Biochemist: The target is a DUF370 domain-containing protein from Clostridia.

Target sequence: MESLYLHLEQDSVILKKNIIGIFDMNKTTVSKKTREYLNQAEREGRVRYVSYDLPKSFILCREGESIVVYISRLSSETVRGRIDSFL

Starting minibinder: MEEVKKLAKELGVDFSVFGESESYIEAWLKDLAEQLTKKQIKQILELLADNPKAEPIPFGSNFQ

This is the structural model for those sequences.
């Protein structure tokens, strides 16, 4: 497979061009507005848990007409490094 | 894209905190304006306003 994909754990992959942004999810710094957004996304079926470990980041991706949220145990810095590794 | 930049200012987004160049941020805003609805863009900008460690990623232009 070409370097067009960001590989997360457990066979989860994201097409890099669909990534909108990477957001930090330290549980002591997650704002109320951010929690409200994530709760709404979950109610709308737009949240995907990549692992069951303590989440450290979430990644917003455009998929079709909606925005999907990937919850990852990887830090935002680790995710950014994996995106940049094929520049 | 001027509509998205005005919305960002109204929501209190300070792009200087993300450590990216103005041209990088403008590419990201252009990607949003071309591919997302105004409702989706507003929600994303609100997340940026609340998350100074967020990393906007210009999609399409950086990954070929």
């Amino acid at each position: 497979m070409e370097s067009l994909y960001l590989h997360l754990e457990q066979d989860s992959v994201i097409l890099k061009k669909n990534i909108i942004g990477i957001f930090d999810m330290n549980k002591t710094t997650v704002s109320k507005k951010t929690r409200e957004y994530l709760n709404q996304a979950e109610r709308e079926g737009r949240v995907r848990y990549v692992s069951y470990d303590l989440p450290k980041s979430f990644i917003l991706c455009r998929e079709g007409e909606s925005i999907v949220v990937y919850i990852s145990r990887l830090s935002s810095e680790t995710v950014r490094g994996r995106i940049d590794s094929f520049l | 894209m001027e509509e998205v930049k005005k919305l960002a200012k109204e929501l209190g987004v300070d792009f200087s905190v993300f450590g990216e160049s103005e041209s990088y941020i403008e590419a990201w805003l252009k990607d949003l304006a071309e591919q997302l609805t105004k409702k989706q863009i507003k929600q994303i900008l609100e997340l940026l306003a609340d998350n100074p460690k967020a990393e906007p990623i210009p999609f399409g232009s950086n990954f070929q």

Structural biologist: All structures and binding effects here are inferred by computation, not observed.

Biochemist: What do the binder swaps E20Y and F63W do?

Structural biologist: Both sit in loops, where E20 forms a salt bridge with target R80 and F63 rests on target K16. Predicted affinity is about unchanged, so the starting design stays as the parent sequence. Y20 now lies against R80 and W63 against target I83, perhaps offsetting the lost contacts.

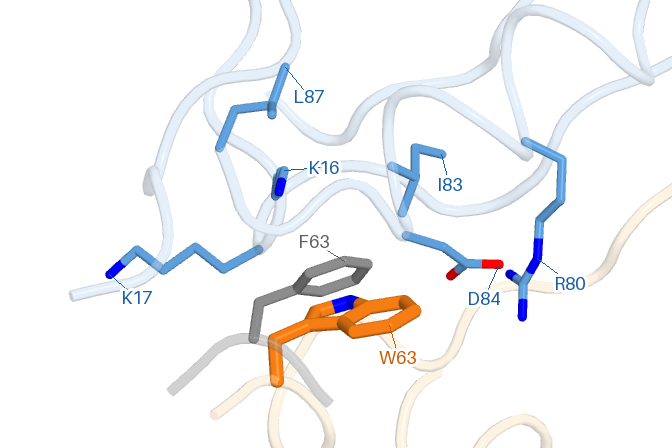
F63W near target K16, K17, R80, I83, D84 and L87, with the old side chain gray, the new one orange and target residues blue. These views use one predicted model apiece and draw its polar contacts as dashes; the text counts only contacts that most of the models share.

Biochemist: What about W28L, Q43N and I44A together?

Structural biologist: In helix 2, W28 touches target I20 and hydrogen-bonds to its backbone. In helix 3, Q43 meets target Y37, and I44 meets target I20 and I67. The mutant is computed to be unfavorable and is dropped. N43 still reaches Y37, but L28 and A44 only graze the target, and the pose shifts. The smaller side chains probably leave a hydrophobic patch poorly covered.

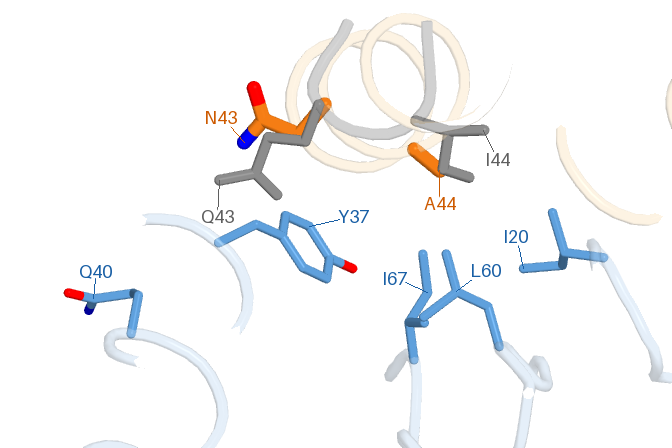
I44A and Q43N with target I20, Y37, Q40, L60 and I67.

Biochemist: And E46Q with F63M?

Structural biologist: E46, in helix 3, just brushes target K33, while F63 contacts target K16. The modelled interaction holds level, and neither swap is kept. Q46 stays marginal and M63 finds no lasting partner, suggesting that the K16 contact is dispensable.

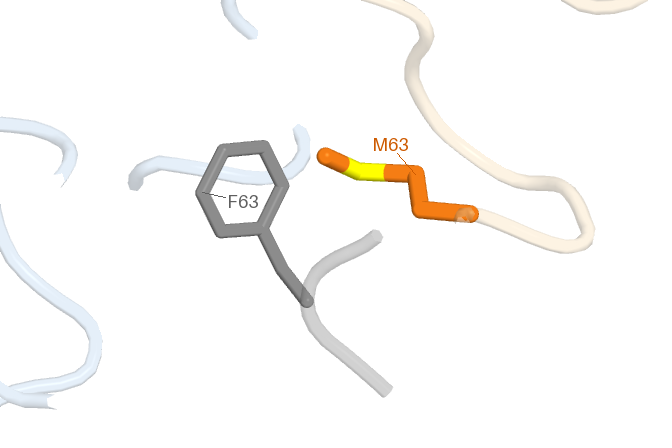
F63M, with the old binder laid onto the new pose.

Biochemist: How does F63L fare alone?

Structural biologist: It again removes the ring beside target K16. Predicted affinity hardly moves, and the parent sequence stands. L63 has no stable contact, so this end of the binder seems to contribute little.

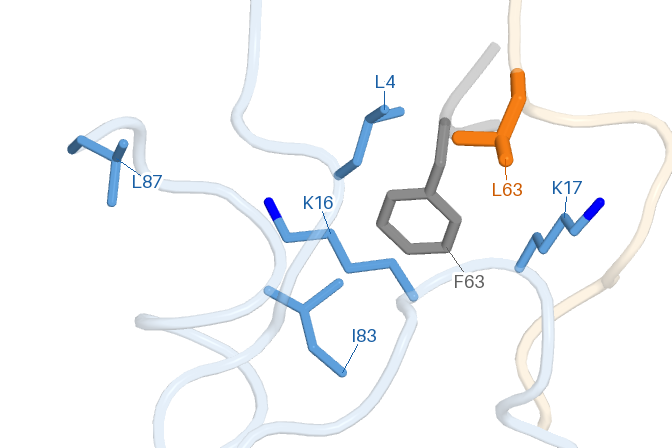
F63L with target L4, K16, K17, I83 and L87.

Biochemist: What happens with F59M?

Structural biologist: This loop phenylalanine lies across target K17, I19 and I20. The swap is computed to be neutral and is not adopted. M59 retains only I20, which may be the part of that contact that matters.

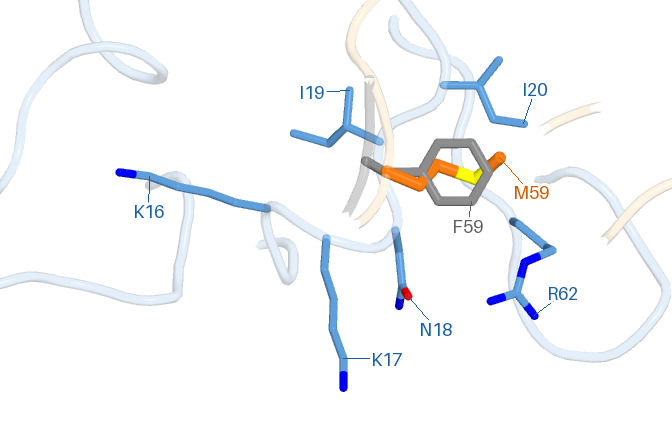
F59M with target K16, K17, N18, I19, I20 and R62.

Biochemist: And next door, G60N?

Structural biologist: G60 skims target K17. The mutant is expected to bind about as well, and glycine stays. N60 settles on nothing in the target, so its amide apparently adds little.

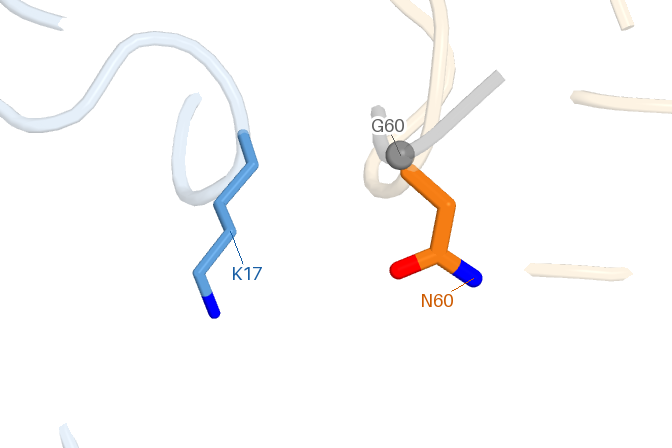
G60N with target K17.

Biochemist: What does E55M do?

Structural biologist: Loop residue E55 pairs backbone to backbone with target I22, leans on its side chain, and both touches and salt-bridges target R80. Predicted affinity rises, and this becomes the parent sequence. M55 gives up the salt bridge but keeps the rest and adds target S76 and E77. A long nonpolar side chain may cover this surface better than a carboxylate, which is costly to strip of water. Binder E46 also gains a salt bridge to target K33.

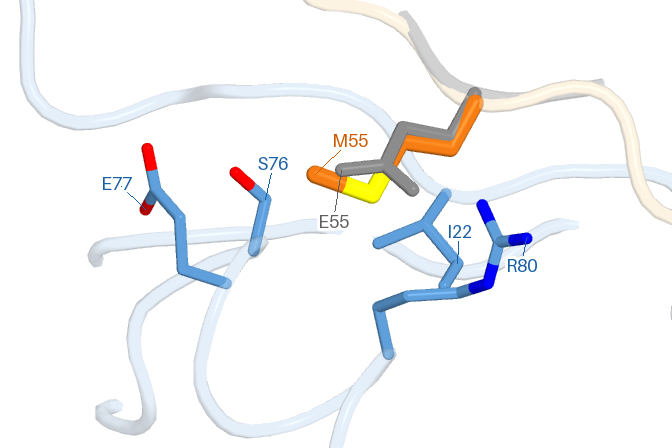
E55M with target I22, S76, E77 and R80.

Biochemist: What if M55Y follows?

Structural biologist: M55 spans target I22, S76, E77 and R80. The modelled interaction is much the same, so methionine remains. Y55 reaches the same residues and keeps the backbone bond, suggesting that coverage matters more than exact shape.

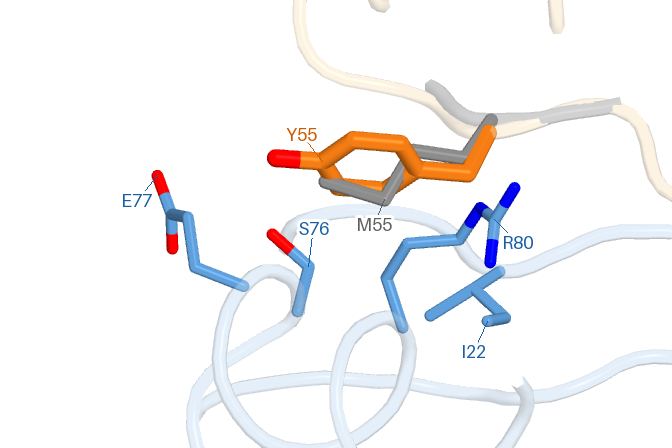
M55Y with target I22, S76, E77 and R80.

Biochemist: How about N51R?

Structural biologist: N51, in the loop after helix 3, sits against target F23 and hydrogen-bonds to the backbone of target D24. This mutant is expected to be a weaker binder and is set aside. R51 loses both contacts and only grazes target T29, although binder K53 picks up a backbone bond to D24. Arginine is probably too long for this niche.

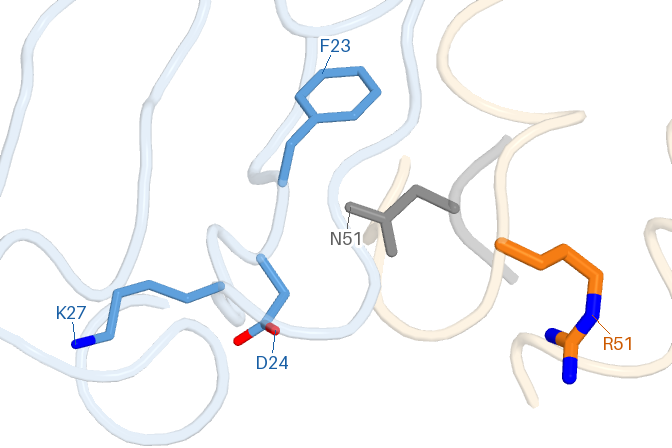
N51R with target F23, D24 and K27.

Biochemist: What comes of W28I with F63M?

Structural biologist: W28 rests on target I20 and bonds to its backbone, while F63 by now has no lasting contact. The modelled interaction gets far weaker, and neither swap survives. I28 touches I20 without the hydrogen bond, and M63 stays free. The pose shifts, costing binder E20 its salt bridge to target R80 and binder Q40 its bond to target E65. Since F63M is tolerated in an earlier mutant, suspicion falls on isoleucine, whose branched shape may fit poorly here.

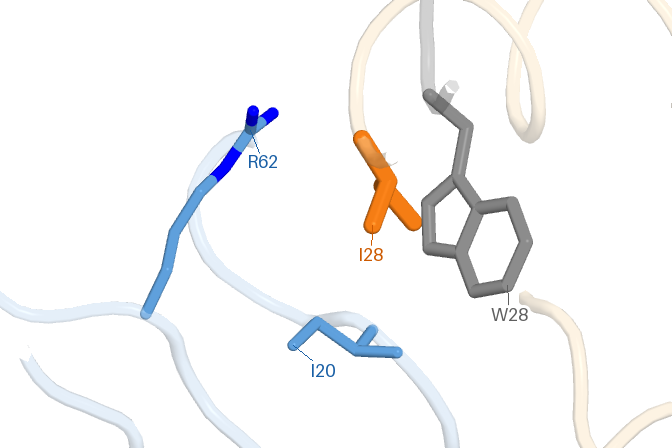
W28I with target I20 and R62, the old binder laid onto the new pose.

Biochemist: And N51Y combined with I57L?

Structural biologist: N51 engages target F23 and D24. Loop residue I57 touches target I19, I22, R80 and I83 and shares a backbone bond with target I20. Predicted affinity falls, so both swaps are discarded. Y51 meets target F23, D24, T34 and F58 but lacks the hydrogen bond to D24, while L57 loses I83. Position 51 may prefer a small polar residue, but either swap could be responsible.

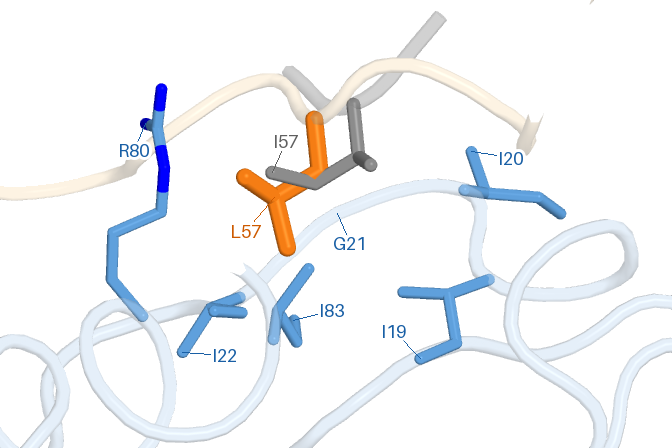
I57L with target I19, I20, G21, I22, R80 and I83.

Biochemist: What about L32V, L47I and L48F?

Structural biologist: L32, in helix 2, skims target I20. In helix 3, L47 contacts target F23, T34, Y37 and F58, and L48 also meets F23. The combination is computed to be neutral and is left behind. V32 stays peripheral, I47 loses only T34, and F48 keeps F23, so this patch seems to accept varied hydrophobic shapes.

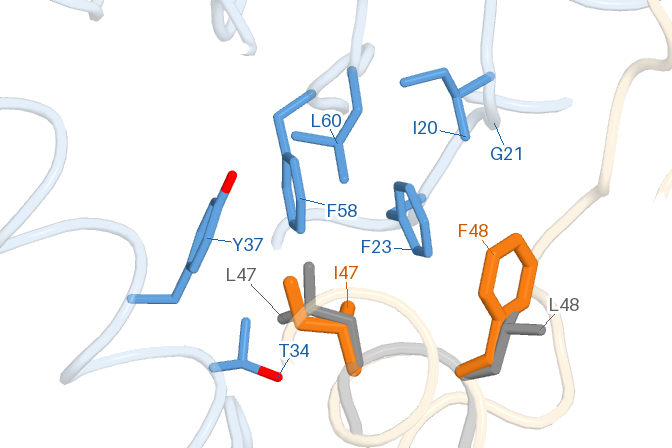
L47I and L48F with target I20, G21, F23, T34, Y37, F58 and L60.

Biochemist: How does A54Y do?

Structural biologist: Loop residue A54 lies against target F23. The swap is computed to be unfavorable, so alanine stays. Y54 adds contact with target G21 and a hydrogen bond to target I20's backbone, but binder N51 loses its bond to target D24 and binder I57 leaves target R80. The ring may crowd its neighbors.

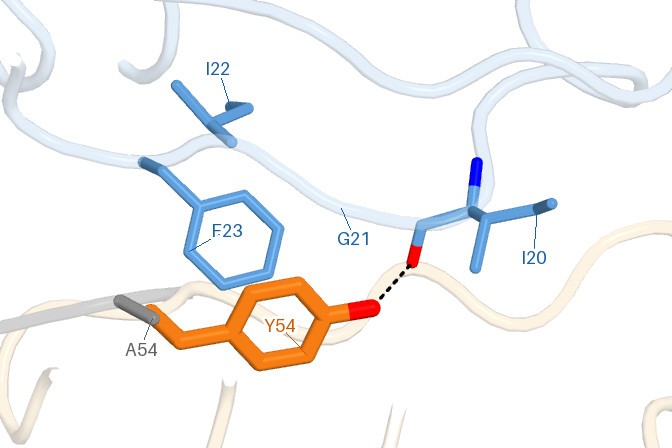
A54Y with target I20, G21, I22 and F23.

Biochemist: And Q35L?

Structural biologist: In the parent sequence, Q35 of helix 2 only brushes target R62. The modelled interaction gets stronger, and the swap is carried forward. L35 lies against R62 and hydrogen-bonds to it through its own backbone. Leucine probably suits the nonpolar stem of that arginine.

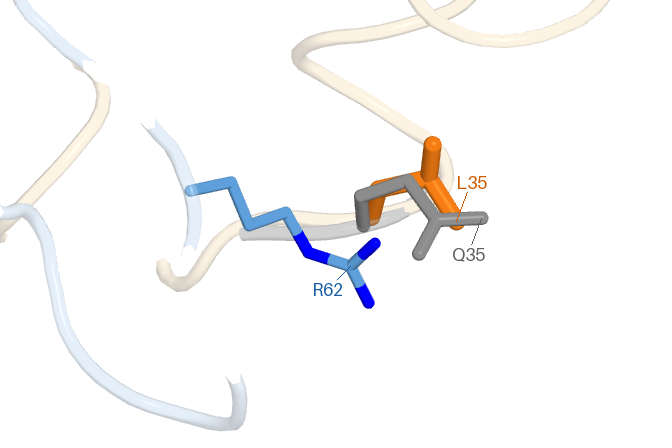
Q35L with target R62.

Biochemist: What does W28F do alone?

Structural biologist: W28 still touches and hydrogen-bonds to target I20. Predicted affinity holds steady, and the parent sequence is retained. F28 keeps the contact without the bond, suggesting that an aromatic ring matters more than the bond does.

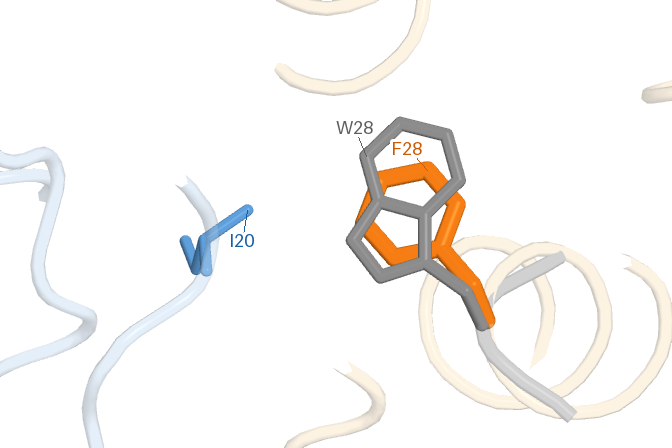
W28F with target I20.

Biochemist: How about E22D with D31S?

Structural biologist: Both positions lie in helix 2, with no consistent hold on the target. The mutant is expected to be a stronger binder and becomes the parent sequence. Neither new residue engages the target, so their contacts do not explain it. Elsewhere, binder G60 gains a backbone bond with target K17, and binder N51 switches its hydrogen bond from target D24 to T34.

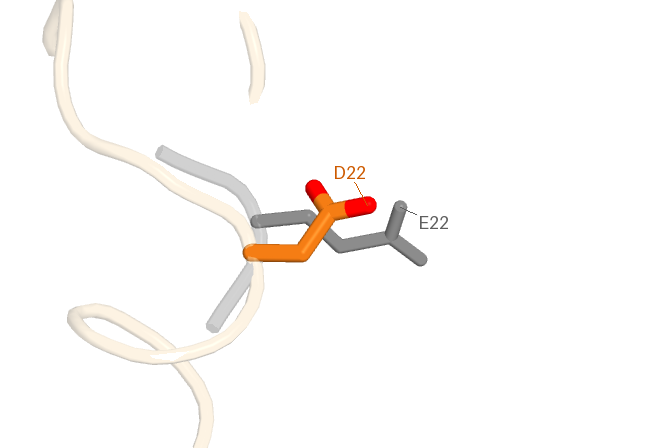
E22D, with no target residue near enough to draw.

Biochemist: What happens with E46S, M55L and Q64R?

Structural biologist: E46 salt-bridges target K33, M55 covers target I22, S76, E77 and R80, and terminal Q64 has no regular partner. Predicted affinity falls sharply, and all three are dropped. R64 gains a salt bridge to target D84, but S46 loses K33 and L55 loses S76 and E77. Those losses probably outweigh the gain, though their shares cannot be separated.

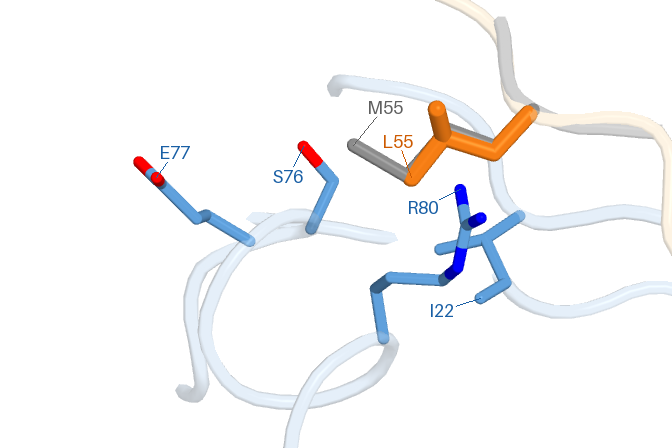
M55L with target I22, S76, E77 and R80.

Biochemist: And S23K, W28F and D50S?

Structural biologist: S23, in helix 2, has no stable contact, W28 holds target I20, and D50, in helix 3, hydrogen-bonds to target S31 and T34. The mutant is computed to be favorable and is kept. K23 stays unengaged, F28 rests on I20, and S50 bonds only to target S31, while binder I44 regains target I67. W28F alone is neutral, so the other swaps or the combination may be responsible, but the contacts give no clear reason.

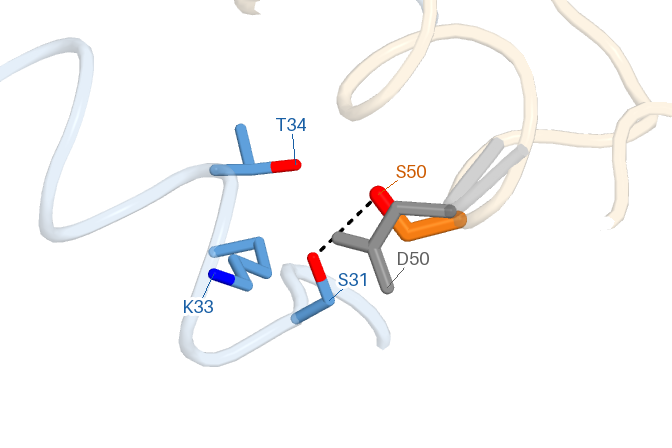
D50S with target S31, K33 and T34.

Biochemist: Which design comes out best overall?

Structural biologist: That last mutant, which carries E22D, S23K, W28F, D31S, Q35L, D50S and E55M. It is expected to be a far stronger binder than the start, and its interface is predicted with confidence.

Final sequence: MEEVKKLAKELGVDFSVFGESDKYIEAFLKSLAELLTKKQIKQILELLASNPKAMPIPFGSNFQ

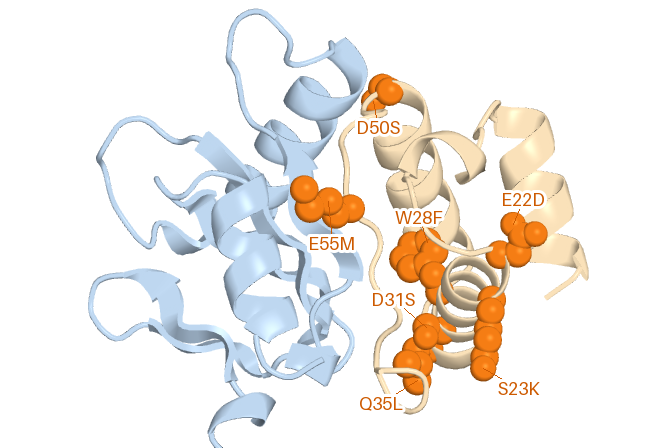
The whole final complex, with the target pale blue, the binder pale orange and side chains that differ from the start as orange spheres.

Biochemist: So what does this target want from a binder?

Structural biologist: The predictions favor hydrophobic cover over target I20, I22 and F23. The binder supplies it with an aromatic ring at 28 and nonpolar side chains at 44, 47, 48, 57 and 59, while the backbones of 55 and 57 pair with the target's strand. They also favor methionine or tyrosine at 55, reaching target S76 and E77, and leucine at 35 against target R62. Binder positions 51 and 54 do best as compact asparagine and alanine, whereas 63 is tolerant.

The models disfavor arginine at 51 and tyrosine at 54. With less certainty, because those swaps come in groups, they also argue against leucine or isoleucine at 28, alanine at 44, tyrosine at 51, and giving up either the reach of 55 or the salt bridge from binder E46 to target K33.